# Nanobody variants against a Bacillota MarR family DNA-binding transcriptional regulator

Target sequence: MEKNVTIGQVNAAIYRNIQMLLSSTLNDLDIKNGQYDFFLVISLWEGLSQKELSEHLHISKSTTAKAVKNLTEKGYVRRQKDERDGRIEHLYLTEKGREKSPFVQSIFQKIIDVSTKGLSQTEITQLLTLMQKVLDNIISENMLLSEKEYENE

Starting nanobody, numbered sequentially rather than by an antibody scheme: QVQLQESGGGLVMTGGSLRLSCAVSGRLSSRGSMAWFRQAPGKEREFVSGMYLRSGTTYSADSVKDRFTISRDKTKNTVYLQMNSLKPEDTAVYYCAAGQKMLGFGFFHEIDLDYWGQGTQVTVSS

Predicted structure:
């Protein structure tokens, strides 16, 4: 590996190429690039709130809202207000969404299998552990910066 | 707080079937997952089959996907592994594992599974 390649550059290239694979294999769903992850998470955890979706994916509330809106307009997702707190909306697949869900999940699994080809289980576990440390560092810095803005002063 | 207990292991002839059970005591999140892993002597523990609890979606390793089926009885809070057409290479200690939520790096990796049973031995003889 070239000495001046960063973790950030590699991560961005991996993300972009995964999104290209998703678009190529799932083009019939007419889901915007970068929004397949939202569909996947909702399909695995029907009933989660929009806030929980944002937190799980580590994506802003506004970006999450745009993705949920688009998926709803395409007929894949529906919202349901919480019975006790109307400010909370729970997310479910529609029947159309549920018909497509197994295929979407299988394509994500295929991408995982392809991307880890030639890695041992020990190497995959080590990779995941290291990537989680990197992610935690960046999330913590973002939270610190947000706290300083509120304390400003 | 969550405990997992496997049962149903034993000795079986090549071509036979077994059904493993994993009883769950304690509370698992509906967003959680359950999986079966196995470890043969001298080998790394490997994924066998898994399930996301809320959707019921299942995944199995390619080596077993046509022979093994994961299922759940919600009323008994129990997960099963139906193993058909068993082969000597299926001989291993089988572990039940559970995760409280998806932590974001894909399906059924050991790093995402918080609770593990003690294992049950499956031996497939010729």
């Amino acid at each position: 590996m070239e000495k001046n390649v960063t973790i950030g550059q590699v991560n961005a290239a991996i993300y972009r190429n995964i999104q290209m694979l998703l678009s190529s294999t799932l083009n019939d769903l007419d889901i915007k690039n970068g929004q397949y992850d939202f569909f996947l998470v909702i399909s695995l955890w029907e009933g989660l709130s929009q806030k929980e979706l944002s937190e799980h994916l580590h994506i802003s509330k506004s970006t999450t809202a745009k993705a949920v809106k688009n998926l709803t307009e395409k007929g894949y997702v529906r919202r349901q207000k919480d019975e006790r707190d109307g400010r909370i909306e729970h997310l479910y697949l529609t029947e159309k969404g549920r018909e497509k869900s197994p295929f979407v999940q299988s394509i994500f699994q295929k991408i995982i299998d392809v991307s880890t080809k030639g890695l041992s289980q020990t190497e995959i576990t080590q990779l995941l552990t290291l990537m989680q440390k990197v992610l935690d560092n960046i999330i913590s810095e973002n939270m610190l910066l947000s706290e300083k803005e509120y304390e400003n002063e | 707080q969550v405990q997992l207990q496997e049962s149903g292991g034993g000795l079986v002839m090549t071509g036979g079937s077994l059904r493993l059970s994993c009883a769950v005591s304690g509370r698992l999140s509906s967003r959680g997952s359950m999986a079966w892993f196995r470890q043969a002597p001298g080998k790394e523990r490997e994924f066998v089959s898994g399930m996301y609890l809320r959707s019921g979606t299942t995944y199995s390793a390619d080596s077993v996907k046509d022979r093994f089926t994961i299922s759940r009885d919600k009323t008994k809070n129990t997960v099963y592994l139906q193993m058909n057409s068993l082969k000597p290479e299926d001989t291993a200690v089988y572990y039940c594992a559970a995760g409280q939520k998806m932590l974001g790096f894909g399906f059924f990796h050991e790093i995402d599974l918080d609770y593990w049973g003690q294992g049950t031995q499956v031996t497939v003889s010729s």

All structures and binding outcomes here were predicted by computation, and none was measured.

## Step 1: p.Lys101Ser

Binder Lys101, in CDR3, had no steady target contact. Serine was predicted to bind worse than the parent, the best design so far, and was dropped. No reliable pose emerged, and the contacts offered no explanation.

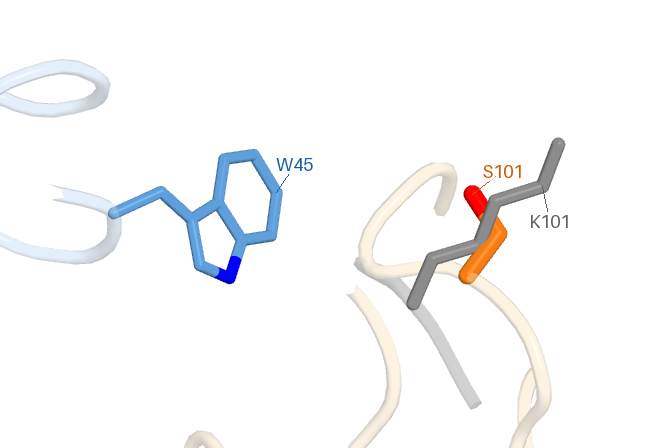
p.Lys101Ser near target Trp45, with the old side chain gray, the new one orange and target residues blue. Only one of the repeated predictions is pictured each time, with dashes for its possible hydrogen bonds; the text follows the consensus of the predictions, so the two can differ.

## Step 2: p.Gly32Val and p.Phe107Gln

Binder Gly32 (CDR1) lacked steady contacts, while Phe107 (CDR3) lay against target Leu40, Phe108, Gln109 and Ile112. The calculation disfavored the pair, and the parent stayed. The pose was uncertain. Glutamine may have suited this largely hydrophobic patch poorly, or valine may have strained CDR1.

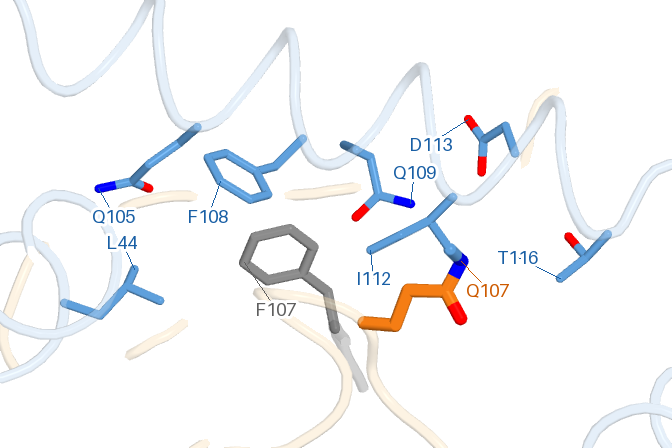
p.Phe107Gln with target Phe108, Gln109 and Ile112.

## Step 3: p.Arg54Phe and p.Ser55Tyr

In CDR2, binder Arg54 touched target Trp45 and Glu46 and hydrogen-bonded to the latter's backbone; Ser55 grazed target Ser43 and Leu44. Predicted affinity fell, so neither change was kept. The variant could not be placed confidently; two aromatic rings perhaps crowded this target loop.

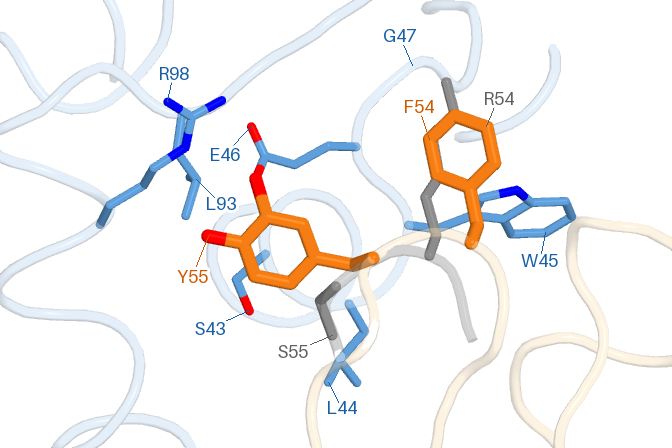
p.Arg54Phe and p.Ser55Tyr beside target Ser43, Leu44, Trp45 and Glu46.

## Step 4: p.Leu103Phe

Binder Leu103 (CDR3) only brushed target His56. Predicted binding was about unchanged, and leucine stayed. Without a dependable pose, nothing showed whether the ring found a partner.

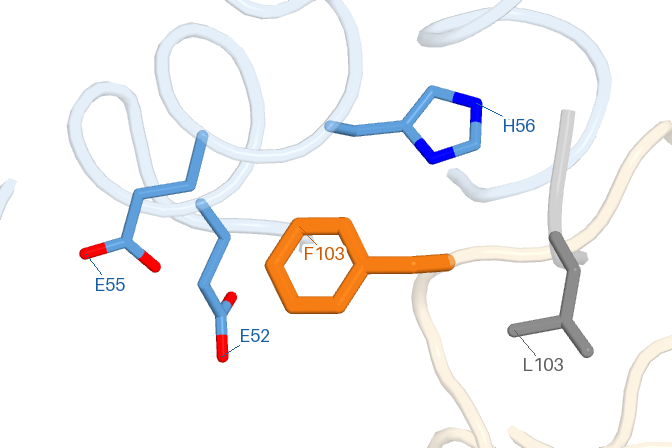
p.Leu103Phe near target Glu52, Glu55 and His56.

## Step 5: p.Tyr52Gln

Binder Tyr52 (CDR2) rested on target Leu44. The glutamine variant was a poorer predicted binder and was discarded. Its placement was unresolved, but a flexible amide would plausibly cover leucine less well than a ring.

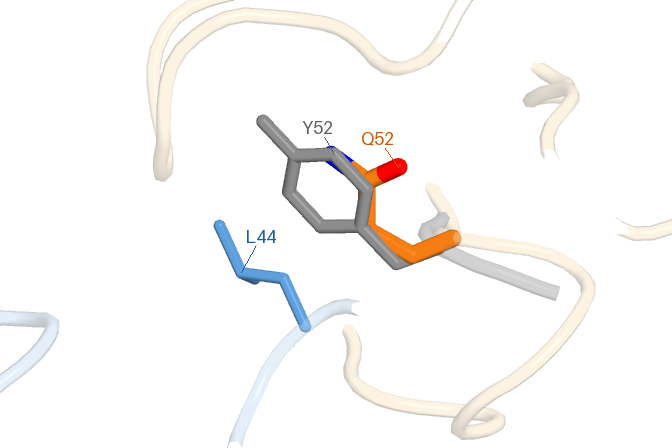
p.Tyr52Gln beside target Leu44.

## Step 6: p.Phe107Leu

Binder Phe107 still contacted target Leu40, Phe108, Gln109 and Ile112. Predicted affinity rose sharply with leucine, and this variant became the parent. Leu107 sat elsewhere, on target Leu128, which binder Ile111 no longer touched, and binder Tyr59 gained contact with target Ile112. The relocation suggested that the benefit came from CDR3 settling differently along the hydrophobic surface.

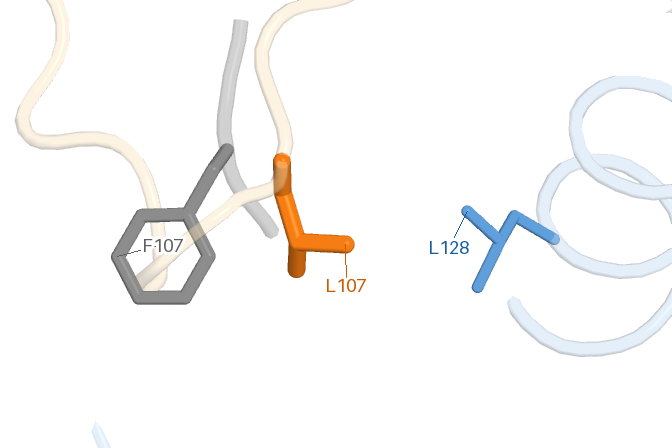
p.Phe107Leu with target Leu128, the old binder overlaid on the new pose.

## Step 7: p.Arg54His and p.Thr57Gln

Binder Arg54 touched target Trp45 and bonded to the Glu46 backbone. Thr57, also in CDR2, contacted target Leu44 and Gln105, hydrogen-bonding to the latter. The pair was computed to be strongly unfavorable and was rejected. No trustworthy pose resulted. Altered side-chain lengths could have broken either hydrogen bond, but the changes were not tested separately.

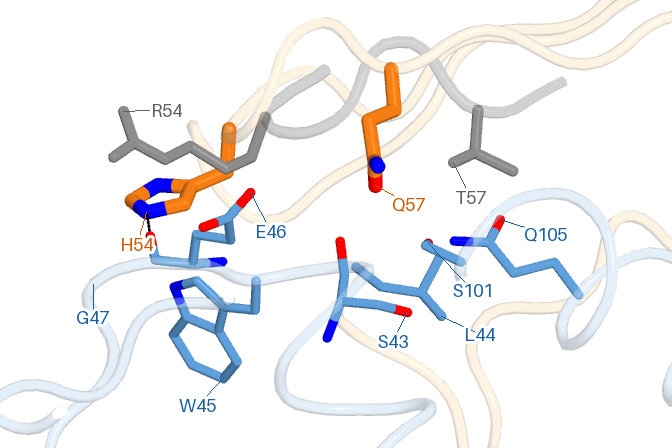
p.Arg54His and p.Thr57Gln with target Leu44, Trp45, Glu46 and Gln105.

## Step 8: p.Arg54Gln

Binder Arg54, with the same contacts to target Trp45 and the Glu46 backbone, was now changed alone. The calculation favored glutamine, which was carried forward. Gln54 preserved both interactions, while binder Met102 lost touch with target His56. A positive charge thus seemed unnecessary here, though the contacts did not explain the gain.

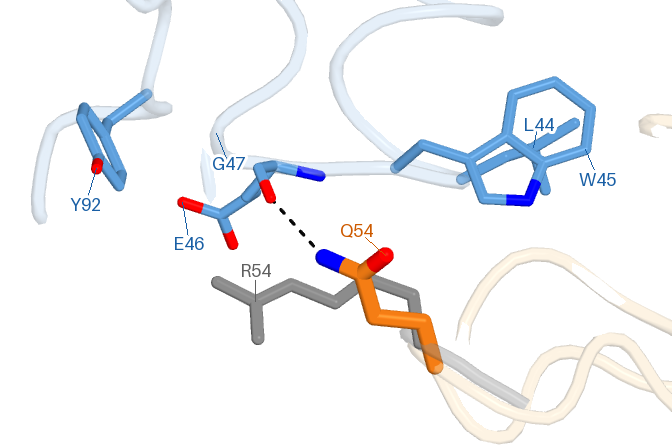
p.Arg54Gln against target Trp45, Glu46 and Gly47.

## Step 9: p.His109Ile

Binder His109 (CDR3) leaned on target Thr125. Isoleucine left predicted affinity roughly level and was not adopted. It contacted target Leu128 instead, apparently trading one modest contact for another.

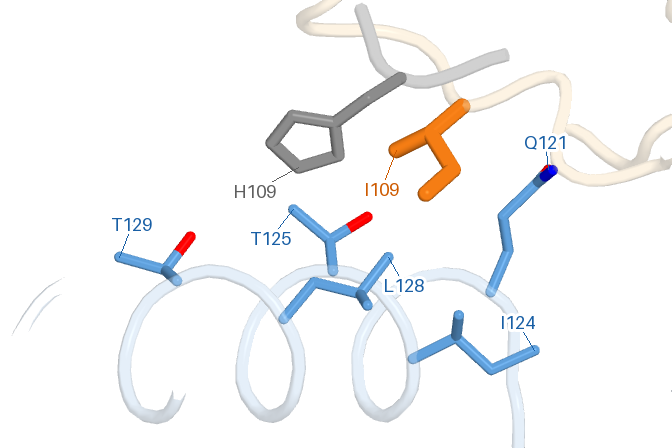
p.His109Ile near target Ile124, Thr125 and Leu128.

## Step 10: p.Phe105Trp

Binder Phe105 (CDR3), which had started on target Leu128, by now nestled among target Leu40, Leu44, Gln105, Phe108, Gln109 and Ile112, much of Phe107's original site. Tryptophan was predicted to bind worse, so phenylalanine remained. The indole kept these contacts except Gln109, suggesting a pocket better shaped for the smaller ring.

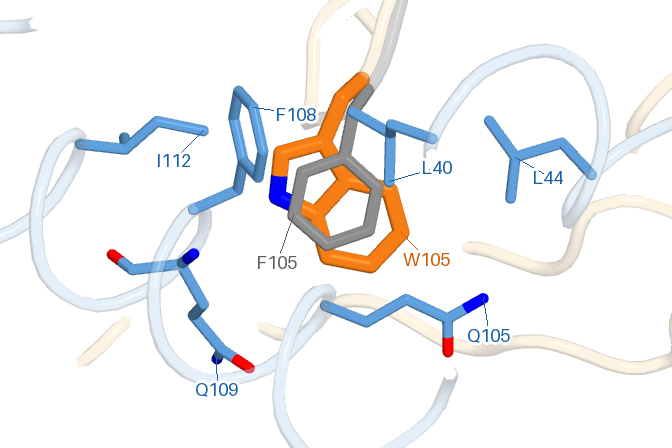
p.Phe105Trp among target Leu40, Leu44, Phe108 and Ile112.

## Step 11: p.Gln100Ser and p.Leu107Tyr

In CDR3, binder Gln100 had no steady target contact, and Leu107 touched target Leu128. The double variant was a better predicted binder and became the parent. Ser100 likewise made no steady contact, whereas Tyr107 spanned target Ile112, Ile124 and Leu128. Broader hydrophobic coverage was a plausible cause, although an effect of serine on the loop could not be excluded.

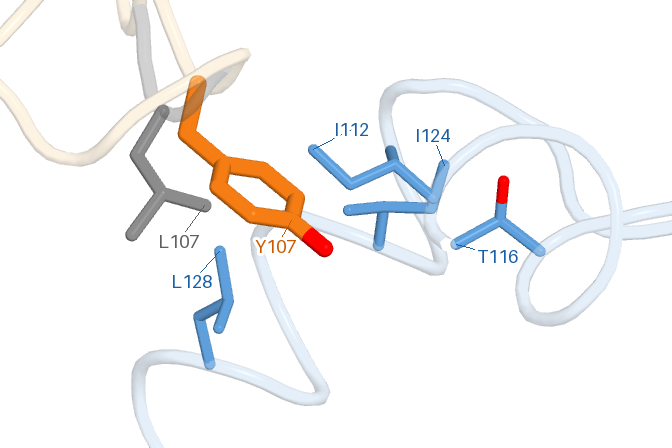
p.Leu107Tyr with target Ile112, Ile124 and Leu128.

## Step 12: p.Tyr52Phe and p.Ser55Thr

Binder Tyr52 covered target Leu44 and Trp45, and Ser55 touched Leu44. Predicted affinity dropped steeply, and the parent stood. Both replacements kept those contacts, and Thr55 added a hydrogen bond to the target Leu44 backbone. However, target Gln105 lost its bond to binder Thr57 and its contact with binder Phe105, and target Gln121 lost its backbone-mediated bond with framework Phe47. Removing a hydroxyl or adding a methyl may have shifted the whole binder.

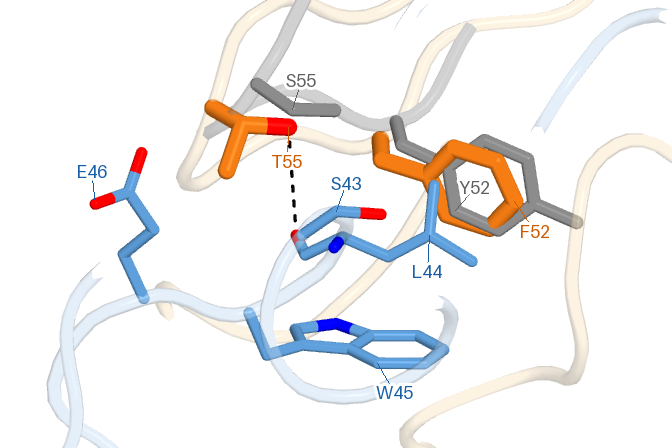
p.Tyr52Phe and p.Ser55Thr beside target Leu44 and Trp45.

## Step 13: p.Met102Val

Binder Met102 (CDR3) lay on target Trp45. Valine was heavily disfavored by the calculation and was not kept. The model gave no convincing pose; short, branched valine may have been unable to reach the indole.

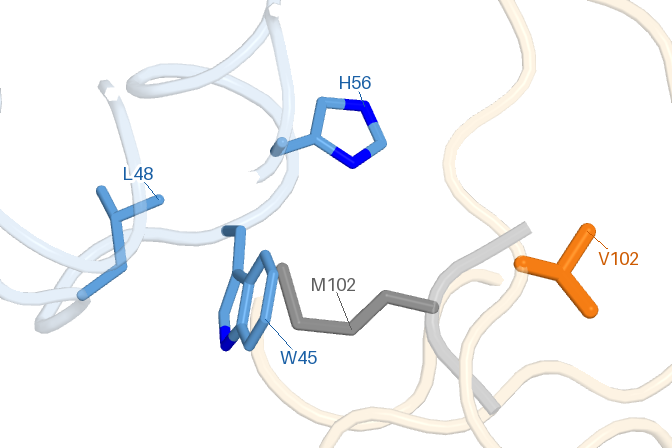
p.Met102Val near target Trp45, Leu48 and His56.

## Step 14: p.Gln54Arg and p.Tyr107Phe

Binder Gln54 engaged target Trp45 and the Glu46 backbone, while Tyr107 covered target Ile112, Ile124 and Leu128. Restoring both starting residues gave a much poorer predicted binder, which was discarded. Arg54 kept the contacts and added packing on target Glu46, but Phe107 retained only Ile112. Binder Arg31 (CDR1) lost target Leu48, and the bond between binder Phe47 and target Gln121 disappeared. Both reversions probably contributed, since replacing each had earlier helped on its own.

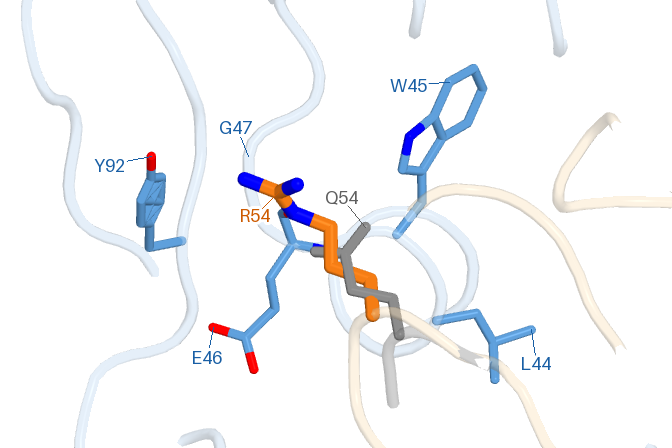
p.Gln54Arg with target Trp45, Glu46 and Gly47.

## Step 15: p.Tyr59Ser

Binder Tyr59 (CDR2) touched target Gln109 and hydrogen-bonded to Asp113. The change was computed to be about neutral, and tyrosine stayed. Ser59 hydrogen-bonded to target Gln109 instead, which may have offset the losses.

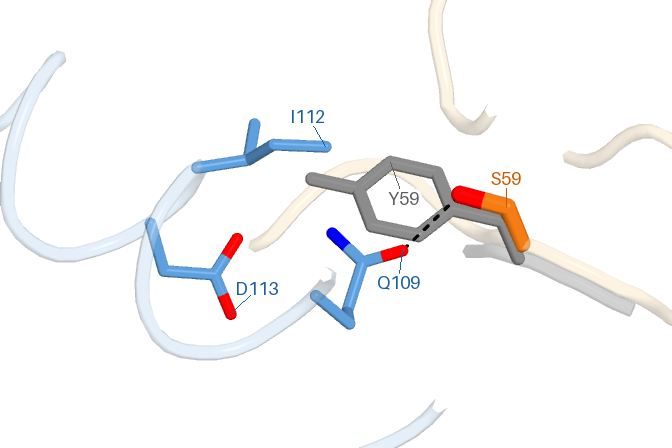
p.Tyr59Ser near target Gln109, Ile112 and Asp113.

## Step 16: p.Phe105Gln

Binder Phe105 filled the pocket of target Leu40, Leu44, Gln105, Phe108, Gln109 and Ile112. Glutamine was predicted to bind far worse and was rejected. It touched only target Ile112, and binder Phe47 again lost its bond to target Gln121. The amide probably left the hydrophobic pocket underfilled.

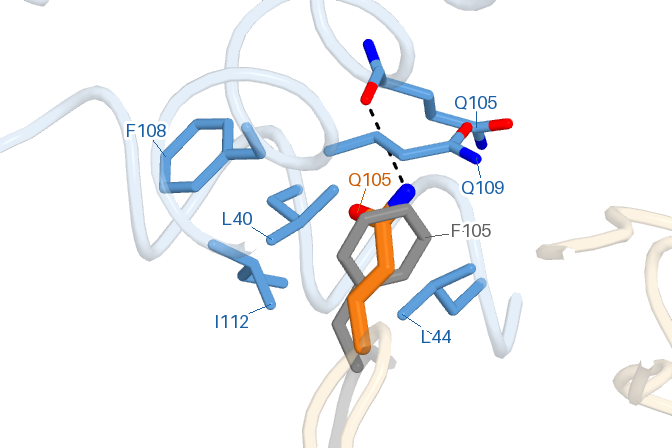
p.Phe105Gln among target Leu40, Leu44, Phe108 and Ile112.

## Step 17: p.Gln54Ala and p.Ile111Glu

Binder Gln54 touched target Trp45 and bonded to the Glu46 backbone; Ile111 (CDR3) had no steady contact. The pair was computed to be unfavorable, leaving the parent in place. Ala54 still touched Trp45 but lost the hydrogen bond, and Glu111 found no steady partner. Also gone were binder Phe47's bond to target Gln121 and the links from binder Tyr59 and framework Lys65 to target Asp113. Either the missing amide or the added charge could have been responsible.

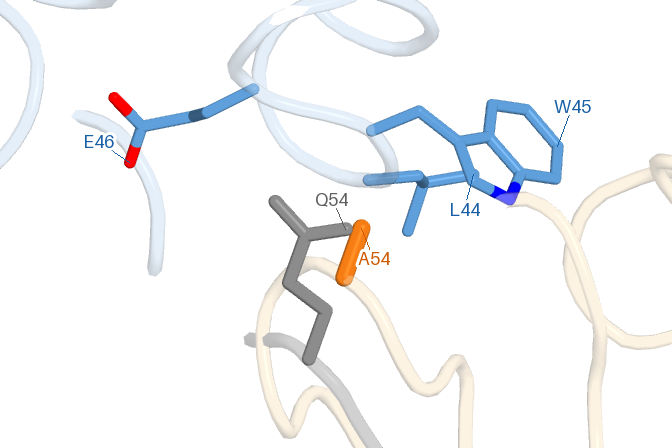
p.Gln54Ala beside target Leu44, Trp45 and Glu46.

## Step 18: p.Met102Phe

Binder Met102 rested on target Trp45. With phenylalanine, predicted affinity fell markedly, so methionine was retained. The ring reached target Val41, Leu44, Trp45 and His56, but binder Arg31 lost its backbone-mediated bond with target Trp45 and its contact with Leu48, and binder Tyr52 lost Trp45. The rigid ring seemed to gain contacts by displacing its neighbors.

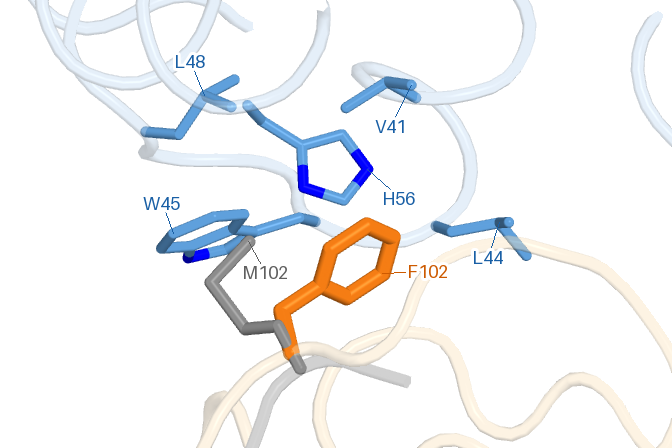
p.Met102Phe among target Val41, Leu44, Trp45 and His56.

## The resulting design

The best design came from step 11 and carried p.Arg54Gln, p.Gln100Ser and p.Phe107Tyr. It was predicted to bind far better than the start, with a confidently modelled interface.

Final sequence: QVQLQESGGGLVMTGGSLRLSCAVSGRLSSRGSMAWFRQAPGKEREFVSGMYLQSGTTYSADSVKDRFTISRDKTKNTVYLQMNSLKPEDTAVYYCAAGSKMLGFGYFHEIDLDYWGQGTQVTVSS

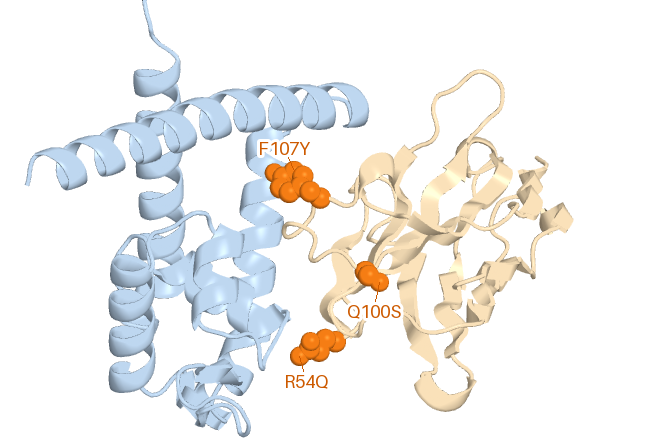
The final complex, with the target pale blue, the binder pale orange and side chains that differ from the start as orange spheres.

## What this target wants

The predictions favored hydrophobic CDR3 side chains along the target helices. Binder position 105 preferred phenylalanine, in the pocket lined by target Leu40, Leu44, Phe108 and Ile112, over larger tryptophan or polar glutamine. At binder position 107, leucine beat phenylalanine, and tyrosine, introduced with Ser100, did best, spanning target Ile112, Ile124 and Leu128.

Around target Leu44, Trp45 and Glu46, they favored flexible binder Met102, aromatic Tyr52 and neutral Gln54 with its bond to the target backbone, alongside small Ser55 and Thr57. Binder positions 59, 103 and 109 each tolerated one replacement without predicted gain. Binder Arg31, salt-bridged to target Glu52, and the framework contacts from Glu44, Phe47 and Lys65 to target Thr122, Gln121 and Asp113 were never varied.

The calculations argued against valine or phenylalanine at binder position 102, glutamine at 52, serine at 101, and changes that gained local contacts while costing established ones elsewhere.